# Fitting a minibinder to a PIN domain protein

How do you cover a greasy patch that is ringed with charges? The site on this bacterial PIN domain-containing protein is mostly helical and mixes leucines and tyrosines with acidic and basic side chains. Burying hydrocarbon is generally favorable, but stripping water from a charge is costly unless the binder offers a partner in return.

The target sequence: MVEEVSYVLDSFALIGYLENEPFAQEIETILYQAKDGVLRLYLHVLHLGEVYYITLREKGRDLADLSYSRIKRFPIKFVEHINEDLLLSAATIKANYPVSYADSFAAALAKMNNAALLTGDPDFRKLEKDGVLKIAWLT

The starting binder, 66 residues long: MLTKLELRIMKDILKDGKFPETKEEFIEQQMSFGVSREEAEKMFESDFPVLKKIYKKYKKEMKANQ

Backbone model:
Amino acid sequence: MVEEVSYVLDSFALIGYLENEPFAQEIETILYQAKDGVLRLYLHVLHLGEVYYITLREKGRDLADLSYSRIKRFPIKFVEHINEDLLLSAATIKANYPVSYADSFAAALAKMNNAALLTGDPDFRKLEKDGVLKIAWLT
Amino acid sequence: MLTKLELRIMKDILKDGKFPETKEEFIEQQMSFGVSREEAEKMFESDFPVLKKIYKKYKKEMKANQ
């Protein structure tokens, strides 16, 4: 039953976890569920890179490097490549919706993996409304 | 003293056990999570000095909050 629940994370979700936003407890629970094999988590390295540059800018090199090292040990499947299907799906979303290019890759990855996007970023609302992908909203 | 990020890091480490006090304790902890010994030794050189600084701040802050 490994395909029962799958989420794609974006940088919003990870940064909120690291900054102890109110939804951080929800992310913590999901991380433990993924560690136990109850659900599957995906993250594209593009969004890992966003977490890194934001942490580098706001907290400095030592904490950014440490955080990067620790996130790499999270029970997350890191997507390291952009194949043609992902590229064109993301580009199509970018062409049709007012989201950043990075956001369009998060949406495309979720769609391709039949996964929900785990986010609280309201920029994704129209995508959900139009049935492009499912969203698990962080509160 | 501690930033929210530093506090998150400490909370995550301490949920998994006590803070490793020696090189070998750190390496054994990483290996228990599936990390090879070679990689754990690299992490000791790159990560442990920063972790130790954060842990020192954490202990000082916890003591001050008594």

Every structure and every shift in binding described here comes from computation, not experiment.

At the start, the binder's first helix makes most of the contacts, with support from its third. Each trial mutates the current lead, the best design so far.

## 1. What does L5F do in the first helix?

Prediction: The mutation is expected to help binding. Binder Leu5 rests against target Leu18, Lys59 and Leu63. Phenylalanine keeps those neighbors and also reaches target Thr55, so the larger ring probably fills the patch better. Nearby binder Lys4 and Glu6 lose contacts, while binder Asp12 gains a salt bridge to target Arg70. The L5F variant becomes the current lead.

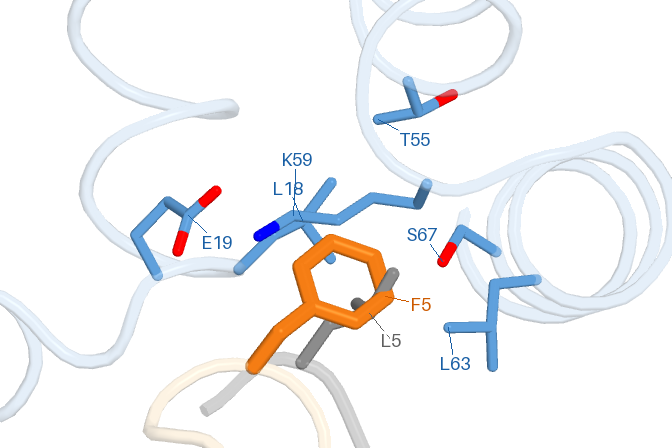
L5F, with the old side chain in gray, the new one in orange, and target residues including Leu18, Thr55, Lys59 and Leu63 in blue. Each close-up shows one of several predicted models, with close polar atoms joined by dashes; a bond that most other predictions lack is treated as absent in the text.

## 2. What happens when K4R swaps one positive side chain for another?

Prediction: Computed binding stays about level. Binder Lys4 only grazes the target, whereas arginine hydrogen-bonds to the backbone of target Glu19 and pairs with target Glu21. Such bonds may earn little because water competes for the same groups. The current lead is unchanged.

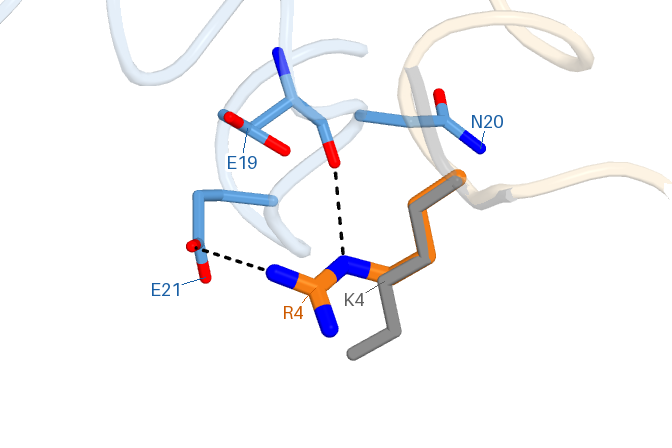
K4R beside target Glu19, Asn20 and Glu21.

## 3. How does K4R/F5I/D16S/Q30F fare?

Prediction: This variant scores below the current lead. Binder Ile5 touches only target Leu18, giving up the ring's contacts with Thr55, Lys59 and Leu63. Binder positions 16 and 30 have little contact before or after, and K4R alone is neutral, so F5I is the likeliest cause, though it is not isolated.

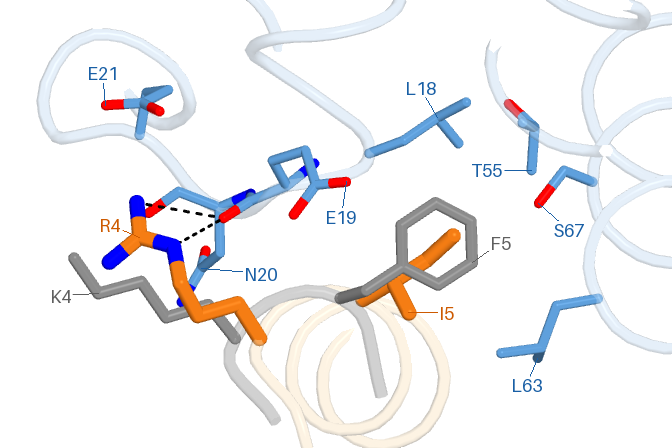
F5I and K4R with target residues including Leu18, Glu19, Glu21, Thr55 and Leu63.

## 4. What comes of L7I/K11E/D12K/V50I, which reverses two charges?

Prediction: Predicted affinity decreases sharply. Binder Asp12 hydrogen-bonds to target Tyr17 and pairs with target Arg70. Lysine trades both for a salt bridge to target Glu28, and binder Phe5 loses some of its usual packing. The trade may be a poor one, but any of the four mutations could contribute.

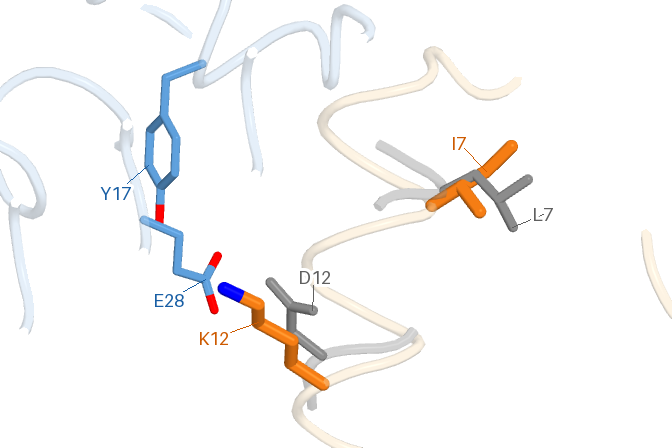
D12K and L7I near target Tyr17 and Glu28, with the old binder overlaid on the new pose.

## 5. What is the effect of D12P alone?

Prediction: Computed binding goes down steeply. Binder Pro12 loses the hydrogen bond to target Tyr17 and hardly reaches target Arg70. Proline also lacks the backbone NH that helices rely on, so the cost could reflect a disturbed helix as well as the missing carboxylate.

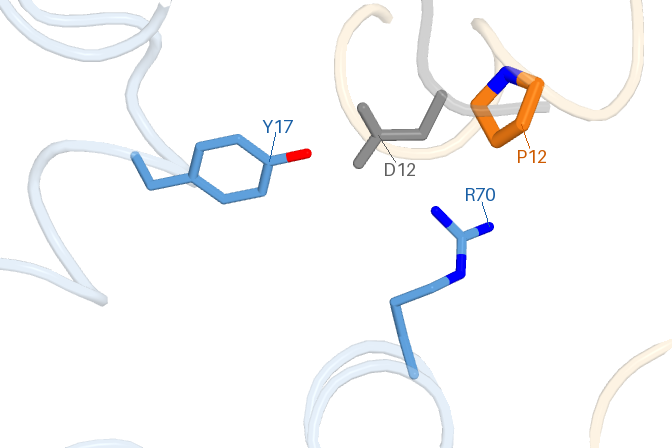
D12P with target Tyr17 and Arg70.

## 6. What follows when R8Y adds a ring to the first helix?

Prediction: R8Y is expected to hurt binding badly. Binder Arg8 hydrogen-bonds to target Tyr17 and Asn20, lies against target Leu18 and forms a salt bridge with target Glu28. The variant cannot be placed reliably, so its contacts are unknown, but a neutral ring could not supply that salt bridge.

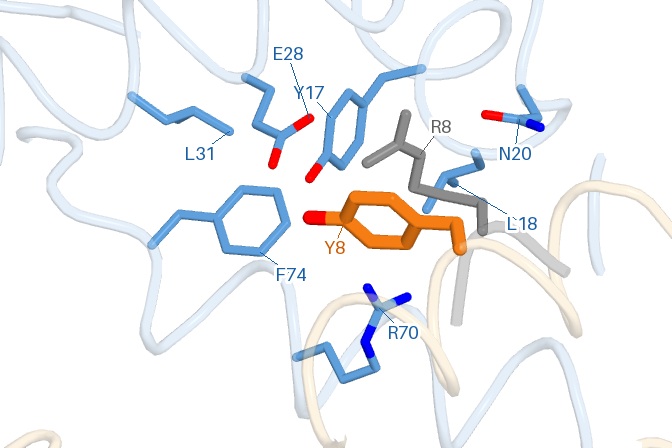
R8Y overlaid on the earlier design's pose, near target residues including Tyr17, Asn20 and Glu28.

## 7. How does the hydrophobic swap K4I compare?

Prediction: It scores far below the current lead. Binder Ile4 actually sits closer to target Glu19 and Asn20 than lysine does, but offers these polar residues no side-chain hydrogen bond. Binder Ile9 and Asp12 also stop packing against target Arg70. Both effects may matter, though neither clearly explains so large a drop.

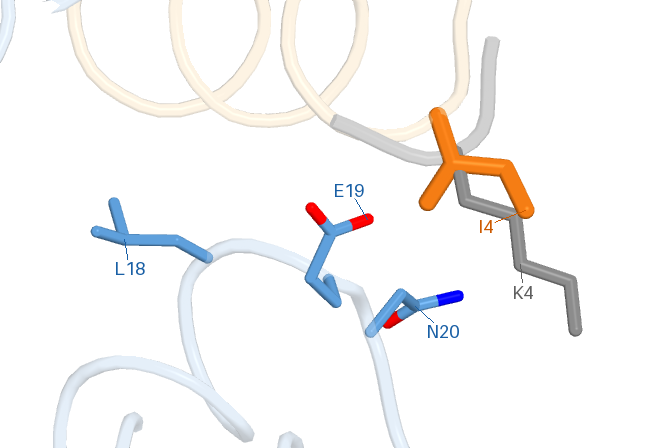
K4I beside target Leu18, Glu19 and Asn20.

## 8. What does F5Y/I9H/D47E/L51K do across two helices?

Prediction: The set is predicted to diminish binding greatly. In the current lead, binder Asp47 and Leu51 cover target Leu66, while binder Ile9 touches both Leu66 and Arg70. No dependable pose emerges for the variant. Making three nonpolar interface residues more polar plausibly disrupts the packing.

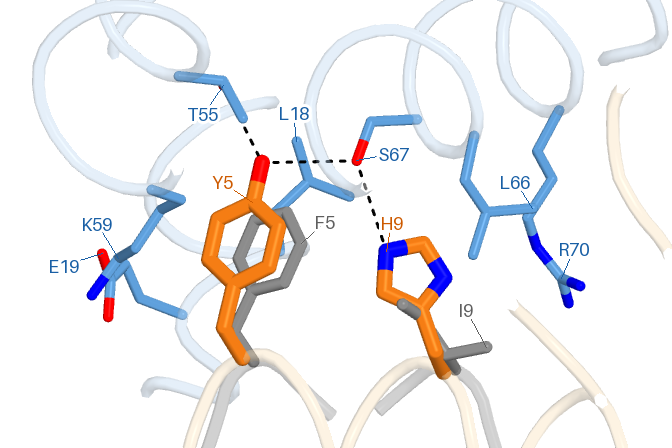
F5Y and I9H with target residues including Leu18, Thr55, Leu66 and Arg70.

## 9. Where does F5H/D16N/Q30K/V35R land?

Prediction: Predicted affinity decreases. Binder His5 keeps target Leu18 and hydrogen-bonds to target Glu19 and Ser67, but leaves Thr55, Lys59 and Leu63 behind. In a binder loop, Arg35 brings positive charge close to target Arg73. Lost packing or repulsion could be responsible, despite new salt bridges elsewhere.

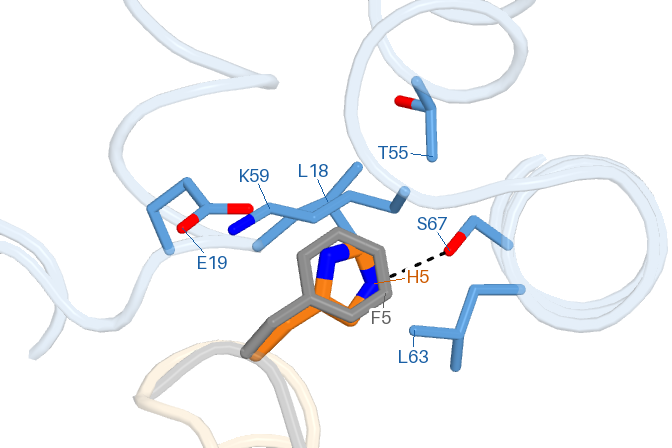
F5H among target Leu18, Glu19, Thr55, Lys59, Leu63 and Ser67.

## 10. What happens when K15N removes a charge?

Prediction: Computed binding is essentially unchanged. Binder Lys15 pairs with target Glu28 and leans on target Tyr32, while asparagine only brushes them. Binder Lys11, a helical turn away, picks up a salt bridge to Glu28, which may compensate. The current lead keeps Lys15.

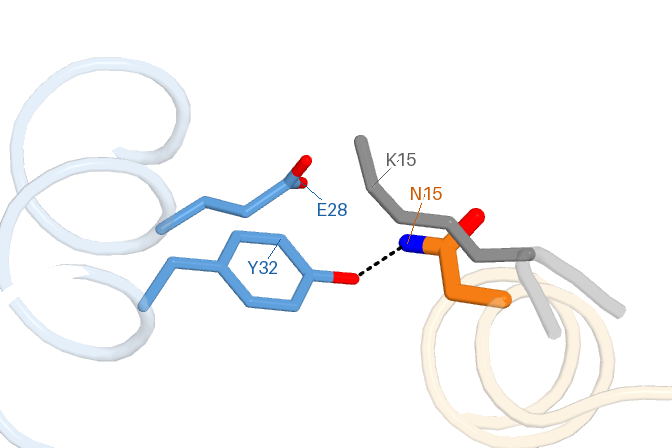
K15N beside target Glu28 and Tyr32.

## 11. How does D12V/K15R/D16L/Q30M compare?

Prediction: The variant scores far below the current lead, and its placement is too uncertain to read contacts from. Valine cannot reproduce the polar bonds from binder Asp12 to target Tyr17 and Arg70. That would fit trials 4 and 5, although the other mutations may share the blame.

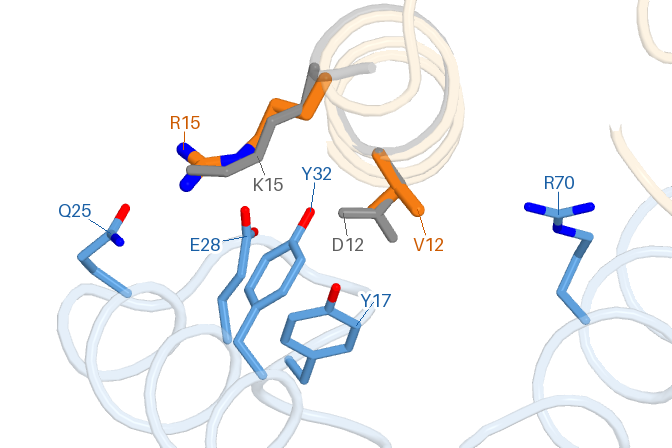
K15R and D12V with target residues including Tyr17, Glu28, Tyr32 and Arg70.

## 12. What does R8H do?

Prediction: This mutation is predicted to diminish binding severely. Binder His8 still touches target Tyr17 and Asn20 and bonds to the Tyr17 backbone, but loses arginine's hydrogen bonds and its salt bridge to target Glu28. Binder Asp12 also lets go of Tyr17. Together with R8Y, this suggests that the position needs arginine's reach and charge.

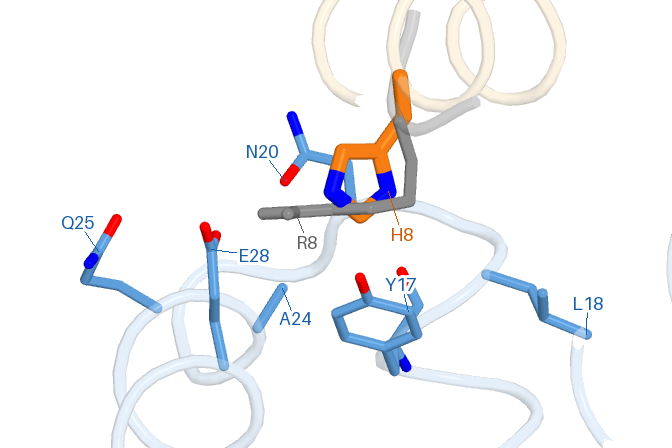
R8H near target residues including Tyr17, Leu18, Asn20 and Glu28.

## 13. What is the result of F5N/R8M/I9V/Q30E?

Prediction: Computed binding goes down by a wide margin. The binder gives up both the ring that covers target Leu18 and Leu63 and the charge that pairs with target Glu28. These are plausible causes, but there is no trustworthy pose to check them against.

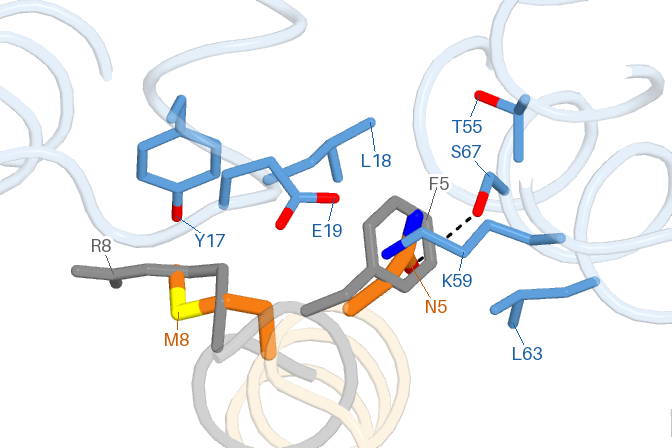
F5N and R8M with target residues including Tyr17, Leu18, Lys59 and Leu63.

## 14. How does K4L/F5R/I9Q/K11E fare?

Prediction: These mutations are expected to hurt binding substantially. Binder Phe5 and Ile9, which meet target leucines in the current lead, turn polar, while position 4 turns greasy beside polar target residues. The pattern looks mismatched to the surface, though the new contacts cannot be modelled with confidence.

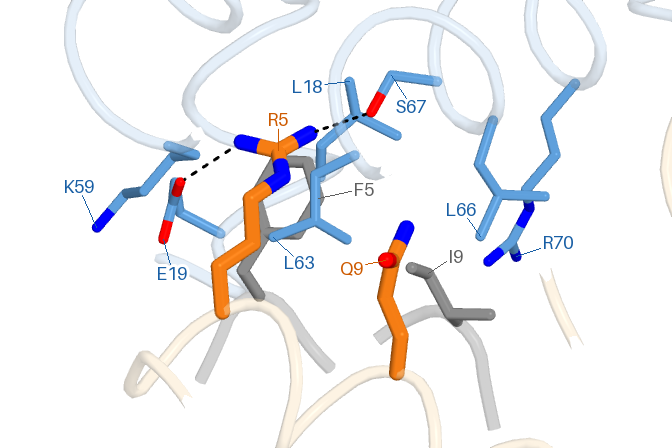
F5R and I9Q with target residues including Leu18, Leu63, Leu66 and Arg70.

## 15. What does F5V do on its own?

Prediction: Predicted affinity decreases. Binder Val5 touches target Glu19 and Lys59 but misses Leu18, Thr55 and Leu63, and binder Asp12 loses its salt bridge to target Arg70. Since valine is also nonpolar, size and shape appear to matter here.

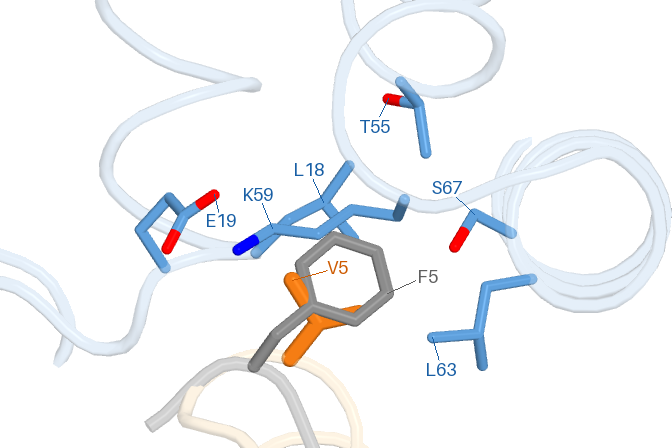
F5V among target Leu18, Glu19, Thr55, Lys59, Leu63 and Ser67.

## 16. What comes of K4R/M43D/S46K/D47N, mostly in the third helix?

Prediction: The combination is predicted to boost binding. Where binder Met43 simply lies against target Arg73, Asp43 forms a salt bridge. Binder Lys46 reaches target Asp65, whereas serine has no steady partner. Binder Asn47 stays against target Leu66 and bonds to its backbone, replacing aspartate's hydrogen bond to target Ser69. Binder Arg4 bonds to the backbone of target Glu19 and Asn20.

K4R alone is neutral, which points toward the third helix, perhaps through better charge matching, but no single mutation can take the credit. All four enter the current lead.

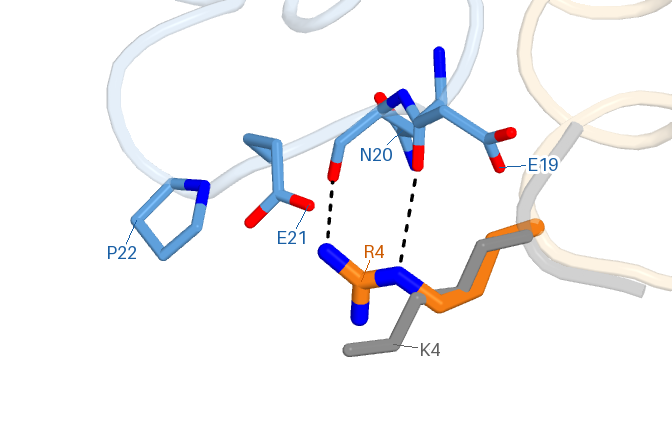
K4R beside target Glu19, Asn20, Glu21 and Pro22.

## What this target wants from a binder

The best design overall is K4R/L5F/M43D/S46K/D47N. It scores above the starting binder, and its interface is modelled with confidence.

Its sequence: MLTRFELRIMKDILKDGKFPETKEEFIEQQMSFGVSREEAEKDFEKNFPVLKKIYKKYKKEMKANQ

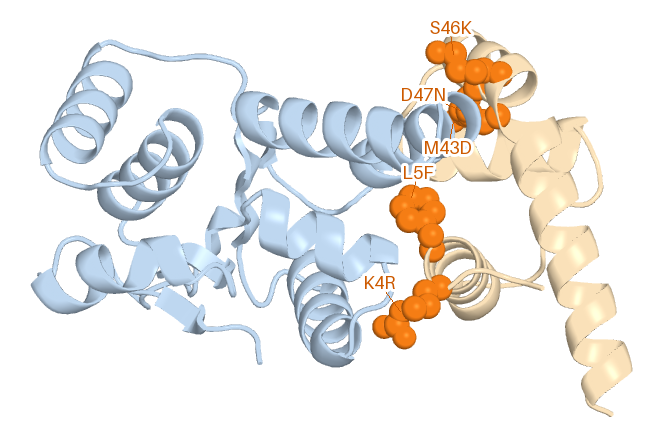
The whole final complex, with the target in pale blue, the binder in pale orange and the side chains that differ from the start as orange spheres.

The predictions favor an interface built around binder positions 5, 8 and 12, on one face of the first helix. Position 5 does best with a large nonpolar ring against target Leu18, Thr55, Lys59 and Leu63. Position 8 favors arginine, linking target Tyr17, Asn20 and Glu28. Position 12 appears to favor aspartate between target Tyr17 and Arg70, although only proline is tested there alone.

Around this core, binder position 4 accepts lysine or arginine, and position 15 tolerates asparagine. Binder Ile9 and Leu51 seem worth keeping nonpolar, on the evidence of combined mutations only. Binder Asp43, Lys46 and Asn47 are favored as a group, alongside Arg4, with those three facing target Arg73, Asp65 and Leu66.

The predictions argue against a small or polar side chain at binder position 5, a ring at 8, proline at 12 and a hydrophobic residue at 4. They also caution that an added hydrogen bond or salt bridge need not raise computed binding, particularly if the core contacts are lost along the way.